# Designing a minibinder for an Actinomadura EFG/EF2 domain protein

How does a small protein recognize a surface where charged and nonpolar side chains lie side by side? This site mixes carboxylates and arginines with valine, leucine and isoleucine, spread over strands and loops. Covering nonpolar groups is usually favorable, but covering a charge displaces water and can be costly.

The target is a translation elongation factor EFG/EF2 domain-containing protein from Actinomadura, possibly a single domain of it. All structures and binding effects here are computed, not measured.

Target sequence: MADLFPDAVRDVRIRYIKNIGSCGPFAIITVDFEPLPDGVTEFDFVNLIDETDLPPEFATAVAEGIRRELLGELDYEWEVPLPQAGPDALAVRVILTEARWHEVDSSEYGFRKAGGLAVRRALEQGAAGRREG

Starting binder, 90 residues: GEEELEELVEELVEEFVEENEEDEDYASLSSSAKSSLISMMRSMARSQIRNGPPGVNYSDLTSLEKKFFKFLYRKFRSRSFRRKLRRRLQ

Predicted complex (target, then binder):
């Protein structure tokens, strides 16, 4: 079983912002991805951000977006899931380290989409790091 | 070496305890419960220094253990702390 994250990928930053007039979405996140250490057996999500700095529902949305992307459970039929998507892809620890939100423009949808984008960017960053090292 | 590792472990645990000595969950612990928590924290810190993130499921940790997990994570993300670590363990 191939591990999507054989090494940690850190500081994955997504700025999911569509600012046309007063329309959202607005979701800015920074996420770390780590391989599961010995003894960790399933998707493990850690939110480092205090609830006074990020509404908990937005952190939950990030986790769900990541989970859906890893499982290949995408919103639209034209979206192409990752080739490696499936239950085995859930074997990762994800740490939400920073986020920015906007009282008017932010939504659970925006943060869920940001989570999915973070997975894809993390895989790109991880692949680039392995070629260099 | 090994002596520097144990010094770092103790420094991390002592810093956490000082920051949390008035926390109701911590202050209410019996002496034996405090000893058990400190032993767990030492194990987590040692693992973090040697091997990276501790090998435990975050969701299975108690509230205080979760707090220590996050404390370690924030520490080890710090550039200044990582530089100190490299210099002390060279």

The binder initially meets the target through a loop (P53, V56, N57, Y58) and helix 4 (F69, K70, Y73, R74, R77). Each variant is made from the best design so far, called the working design, and compared with it. Substitutions are always in the binder, and target residues are identified as such.

Variant 1. What happens with P54T/K70Y, one substitution in the loop and one in helix 4? Result: A large predicted loss. In the working design, P54 only grazes target P37 and R93, while K70 lies against target L48. The variant cannot be placed reliably on the target, so its contacts are unknown. Either the removal of a rigid proline or the arrival of a bulky ring could be responsible, and neither is kept.

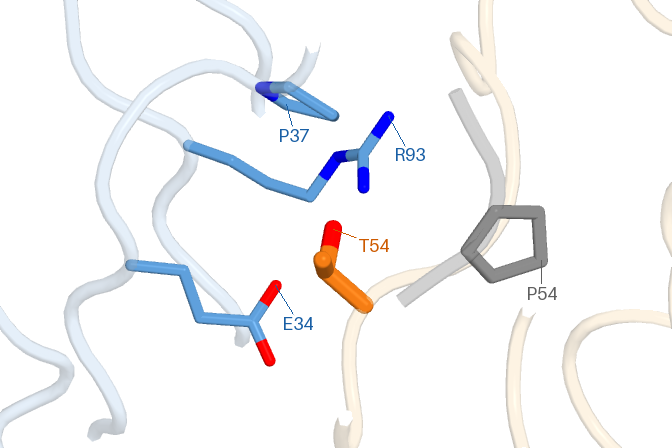
P54T is overlaid on the earlier design's pose near target E34, P37 and R93, with the old side chain gray, the new one orange and target residues blue. Dashes in these pictures mark polar contacts in a single prediction; the description keeps to bonds found in a majority of the models.

Variant 2. How does the design respond to Y73F, which removes a hydroxyl from helix 4? Result: Predicted binding shows a loss. Y73 hydrogen-bonds to target R10 and D32 while resting against target D32, L48 and I95. Phenylalanine keeps the ring but cannot make those side-chain bonds, and no dependable binding arrangement emerges. The hydroxyl may help fix the helix in place, and Y73 stays.

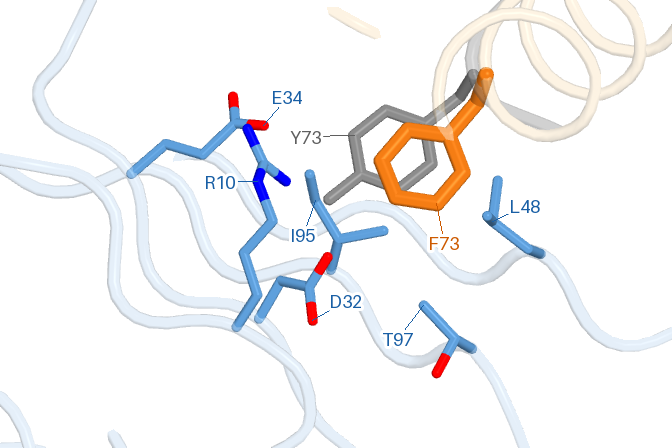
Y73F is shown with target R10, D32, L48 and I95.

Variant 3. What does the slightly larger loop side chain of V56I do? Result: The prediction is essentially unchanged. Valine and isoleucine both hydrogen-bond to target R93 through the backbone, so the extra carbon appears to add nothing useful. The working design keeps V56.

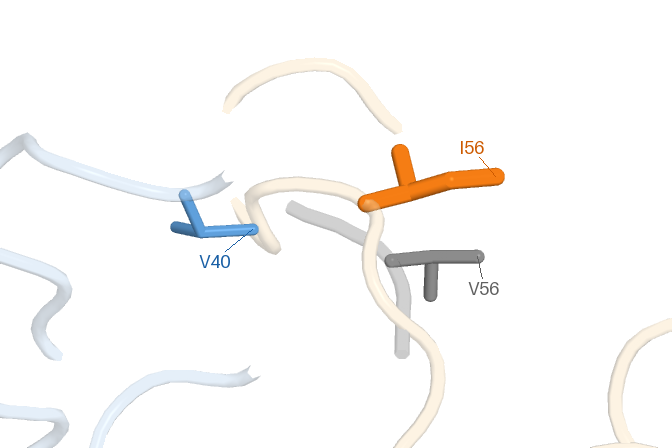
V56I is shown beside target V40.

Variant 4. What follows when N57L trades a loop amide for a hydrocarbon? Result: This brings a predicted gain. N57 touches only target V40, whereas L57 reaches target L36, V40, E42 and D44. Nearby, binder S59 gains a backbone hydrogen bond to target D44. Leucine plausibly suits the nonpolar pair of target L36 and V40 better than an amide does, and may help seat the loop. N57L enters the working design.

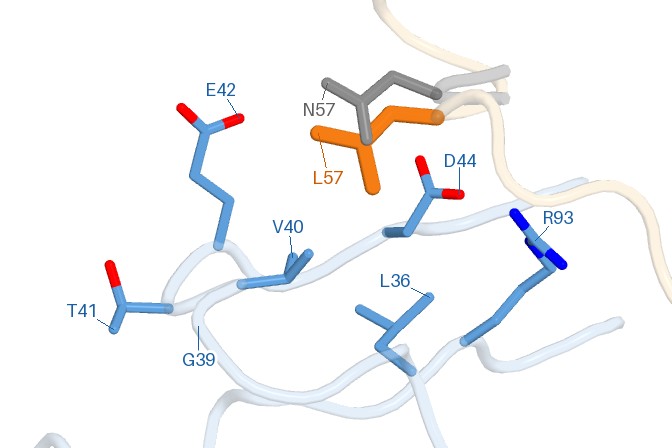
N57L is shown among target L36, V40, E42 and D44.

Variant 5. How does Y73W, with its larger ring system, compare? Result: The predicted loss is large. Y73 combines nonpolar contact with hydrogen bonds to target R10 and D32, but the tryptophan variant has no trustworthy placement. An indole is wider and carries its polar group in a different place, so it probably cannot reproduce that combination. Tyrosine remains.

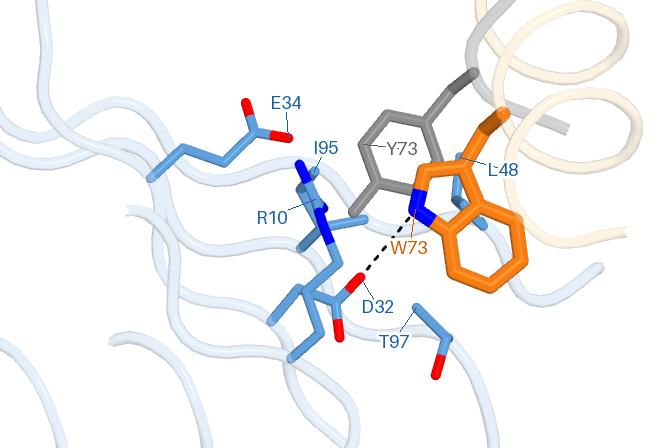
Y73W is shown with target R10, D32, L48 and I95.

Variant 6. What is the effect of R77Q, which removes a charge from helix 4? Result: There is no appreciable predicted change. R77 forms salt bridges with target D11 and D32 and leans on target T97, while Q77 merely brushes target D32. The bridges may be worth little because water competes well for surface charges. The substitution is not adopted.

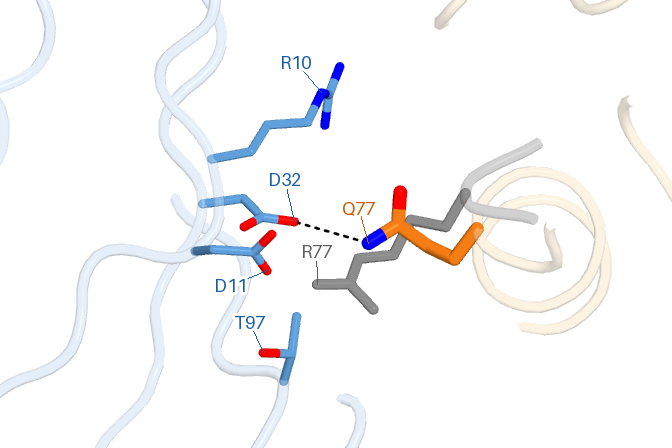
R77Q is shown near target R10, D11, D32 and T97.

Variant 7. What comes of shrinking two loop residues with V56A/Y58V? Result: The pair is predicted to be about neutral. A56 retains the backbone bond to target R93. V58 retains the backbone bond to target D44 and the contact with target V46, and also touches target R93. Binder S59 adds a hydrogen bond to target D44, while binder L57 slips off target L36. Backbone bonds and a modest nonpolar side chain at 58 seem sufficient here. The working design is unchanged.

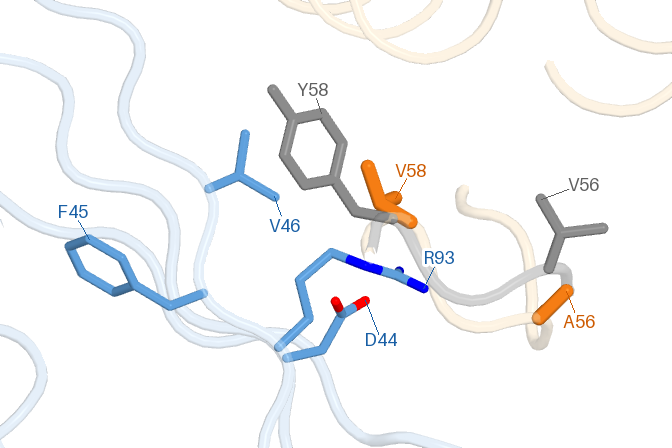
V56A/Y58V is shown with target D44, F45, V46 and R93.

Variant 8. What happens when R77S puts a short polar residue in helix 4? Result: Predicted binding stays about level. Serine makes no lasting contact with the target, giving up the salt bridges to target D11 and D32 and the contact with target T97. Together with R77Q, this suggests that a well-paired charge can contribute little overall. R77 is left in place.

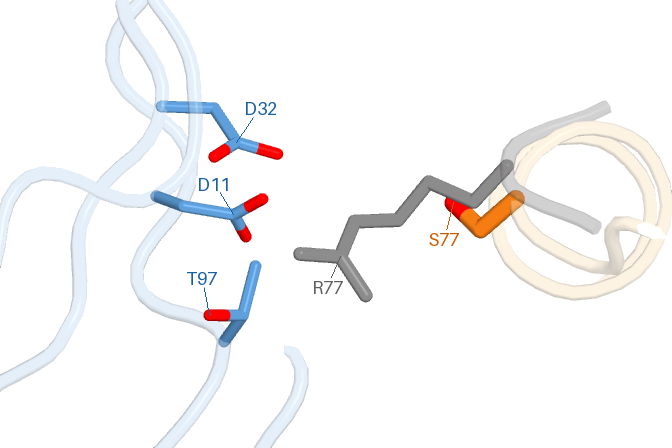
R77S is shown near target D11, D32 and T97.

Variant 9. How do two phenylalanines, P54F/K70F, affect the design? Result: They produce a large predicted loss. F54 keeps the backbone bond to target R93 that P54 makes in the working design. F70 still touches target L48 but lacks the lysine's hydrogen bond to the backbone of target N47. Binder S59 loses its backbone bond to target D44, and binder R74 its bond to the backbone of target L48. New contacts from binder N51, P53 and Y73 apparently do not compensate. The two substitutions cannot be judged separately, and both are dropped.

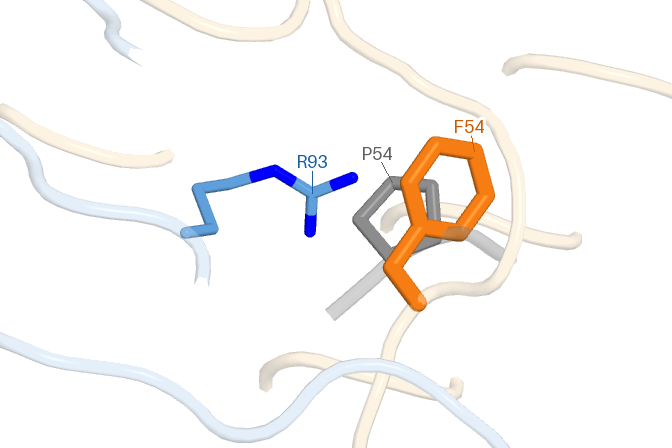
P54F, from P54F/K70F, is shown beside target R93.

Variant 10. What does L57K/Y73L do, adding a loop charge and removing a ring from helix 4? Result: A loss is predicted. K57 forms a salt bridge with target E42 and still touches target V40 and D44, but no longer target L36. L73 keeps contact with target L48 and I95 while losing both hydrogen bonds, to target R10 and D32. That fits the other substitutions at 73, although K57 may share the cost. Neither is carried forward.

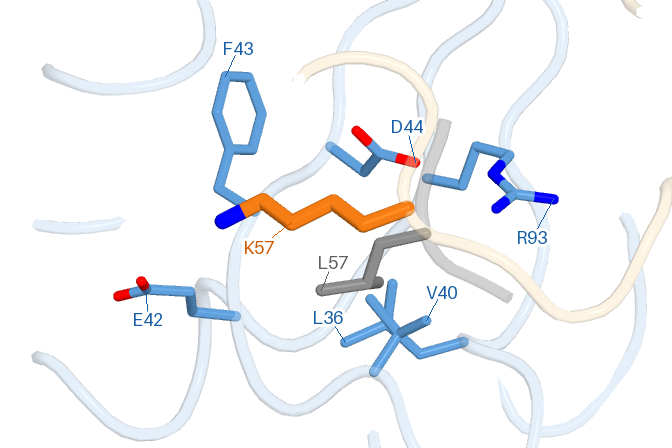
L57K, from L57K/Y73L, is shown with target L36, V40, E42 and D44.

Variant 11. What is the effect of S59P in the loop? Result: The design suffers a large predicted loss. S59 makes a backbone hydrogen bond to target D44, and the proline variant finds no convincing position on the target. Proline has no backbone NH to donate and restricts the chain's shape, either of which could disrupt this pairing. S59 stays.

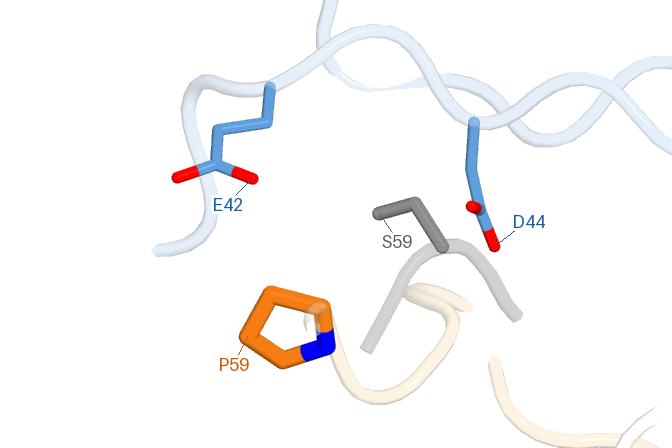
S59P is overlaid on the earlier design's pose near target E42 and D44.

Variant 12. How does Y58E, an acid in place of a loop aromatic, fare? Result: Here the prediction is a large loss. Y58 covers target V46 and makes a backbone bond to target D44, whereas the variant's placement is too uncertain to give contacts. Since valine is tolerated here in variant 7, the missing ring is an unlikely explanation. More probably, a carboxylate is ill suited to lying beside both nonpolar target V46 and acidic target D44. Y58 is retained.

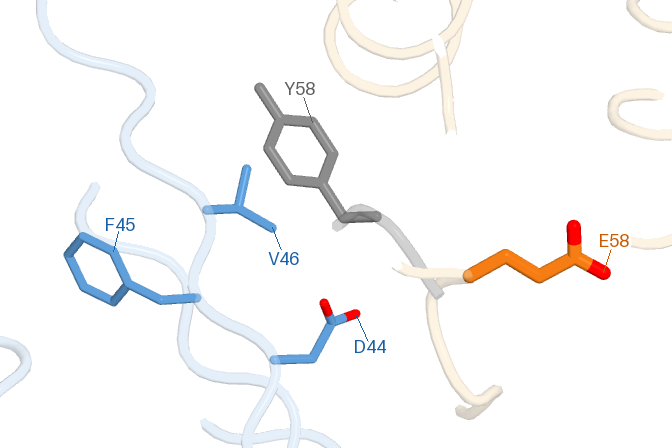
Y58E is overlaid on the earlier design's pose near target D44, F45 and V46.

Variant 13. What follows from the loop substitutions P53W/V56Q? Result: Together they give a predicted loss. P53 lies against target E34, while W53 instead meets target P37, V40 and R93. Q56 preserves the backbone bond to target R93. Binder L57 loses target L36, and binder R77 loses target T97. The indole may crowd the loop, but a cost from glutamine cannot be excluded. The pair is set aside.

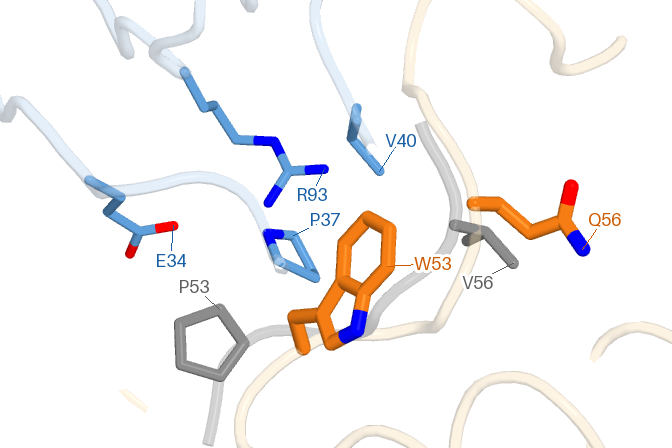
P53W/V56Q is shown with target E34, P37, V40 and R93.

Variant 14. What about K34R/P53I, in helix 3 and the loop? Result: The outcome is a predicted gain. Binder residue 34 has no persistent target contact as either lysine or arginine. Position 53 shifts from target E34 to target P37, a reasonable nonpolar partner for isoleucine. Binder R77 also moves from target T97 to target R10, despite their like charges. The contacts make P53I the likelier contributor, but it is not tested alone. Both substitutions join the working design.

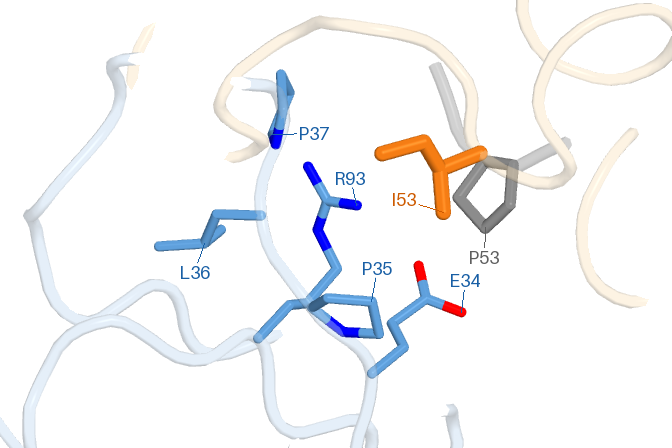
P53I, from K34R/P53I, is shown with target E34, P35, L36 and P37.

Variant 15. How does Y73F behave in the present working design? Result: It causes a large predicted loss. This time the complex can be modelled, with F73 against target D32, L48, I95 and T97 but without the hydrogen bonds to target R10 and D32. Binder K70 and R74 also lose their bonds to the backbones of target N47 and L48, respectively. Binder R77 leaves target R10, while binder I53 adds target E34 and L36. The hydroxyl appears both to satisfy covered charges and to align the helix, and Y73 is kept.

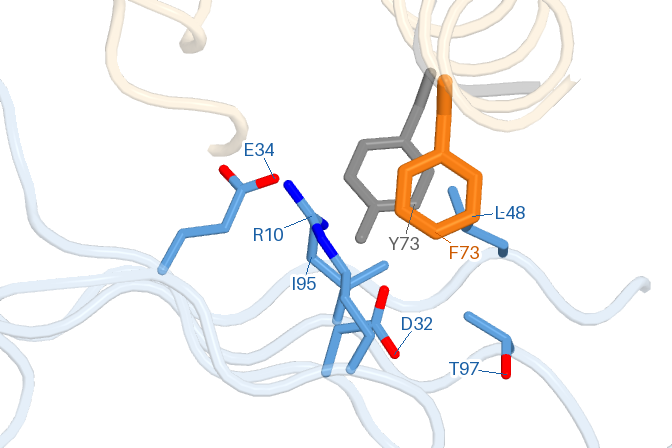
Y73F is shown with target R10, D32, L48, I95 and T97.

Variant 16. What does Q48R, adding a charge to helix 3, change? Result: A gain is predicted. Binder Q48 has no regular contact with the target, but R48 forms a salt bridge with target E34. It also approaches the positive charges of target R10 and R93. Binder I53 gains contact with target E34 and P35, and binder P54 makes a backbone bond to target R93. The new bridge and the added loop contacts seem to outweigh any repulsion. Q48R becomes part of the working design.

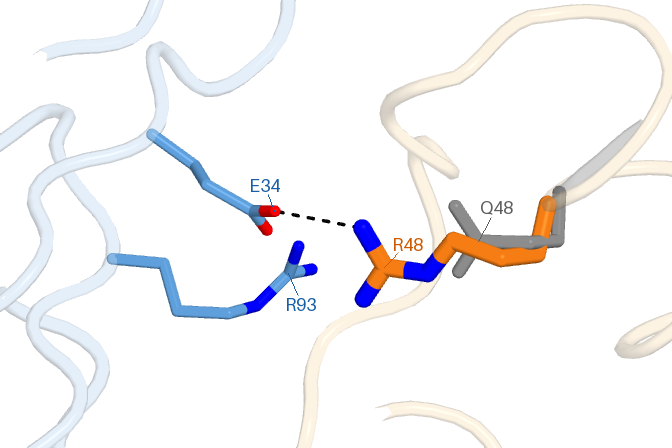
Q48R is shown with target E34 and R93.

Variant 17. What happens when K70N places a shorter, neutral residue in helix 4? Result: The variant shows a predicted loss. K70 now lies across target V46 and L48, whereas N70 reaches only target L48. Lysine's long, flexible hydrocarbon stem probably covers this patch while leaving its charge accessible to water, though the charge itself may matter too. K70 stays.

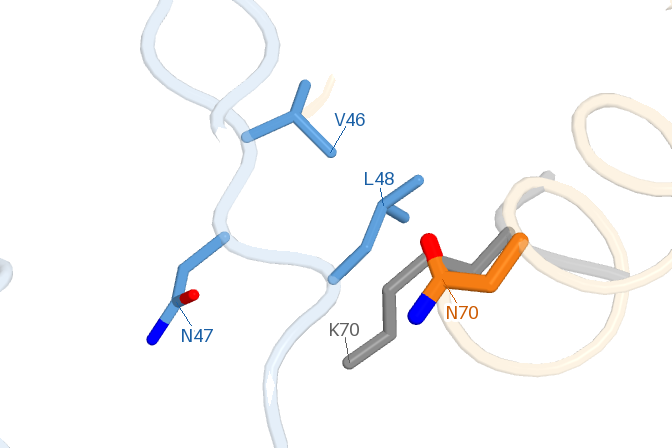
K70N is shown with target V46, N47 and L48.

The best design overall is variant 16, which carries K34R/Q48R/P53I/N57L. It shows a large predicted gain over the starting binder, and its interface is modelled with confidence.

Final sequence: GEEELEELVEELVEEFVEENEEDEDYASLSSSARSSLISMMRSMARSRIRNGIPGVLYSDLTSLEKKFFKFLYRKFRSRSFRRKLRRRLQ

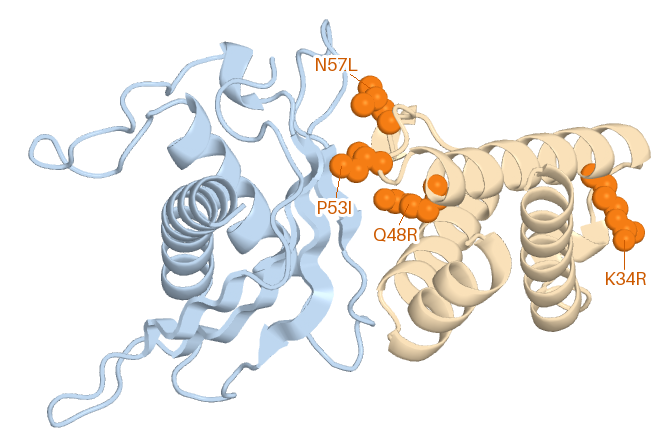
The final complex is shown with the target pale blue, the binder pale orange and the side chains that differ from the start as orange spheres.

What does this target want from a binder? In the loop, the predictions favor backbone hydrogen bonds from binder 54 and 56 to target R93, and from binder 58 and 59 to target D44. They favor leucine at 57, against target L36 and V40, and tyrosine or valine at 58, over target V46. Isoleucine at 53 is also favored, although only tested alongside K34R.

In the helices, the predictions favor tyrosine at 73, whose ring covers target L48 and I95 while its hydroxyl bridges target R10 and D32. They also favor lysine at 70 and an arginine at binder 48 that reaches target E34. Binder F69 and R74 contact the target but are untested, while the side chains at 56 and 77 appear forgiving.

The predictions argue against phenylalanine or tryptophan at 73, glutamate at 58, proline at 59 and asparagine at 70. Aromatics at 70 paired with a replacement of P54 also fare badly, as do P53W/V56Q and L57K/Y73L, though these pairs leave the individual causes open.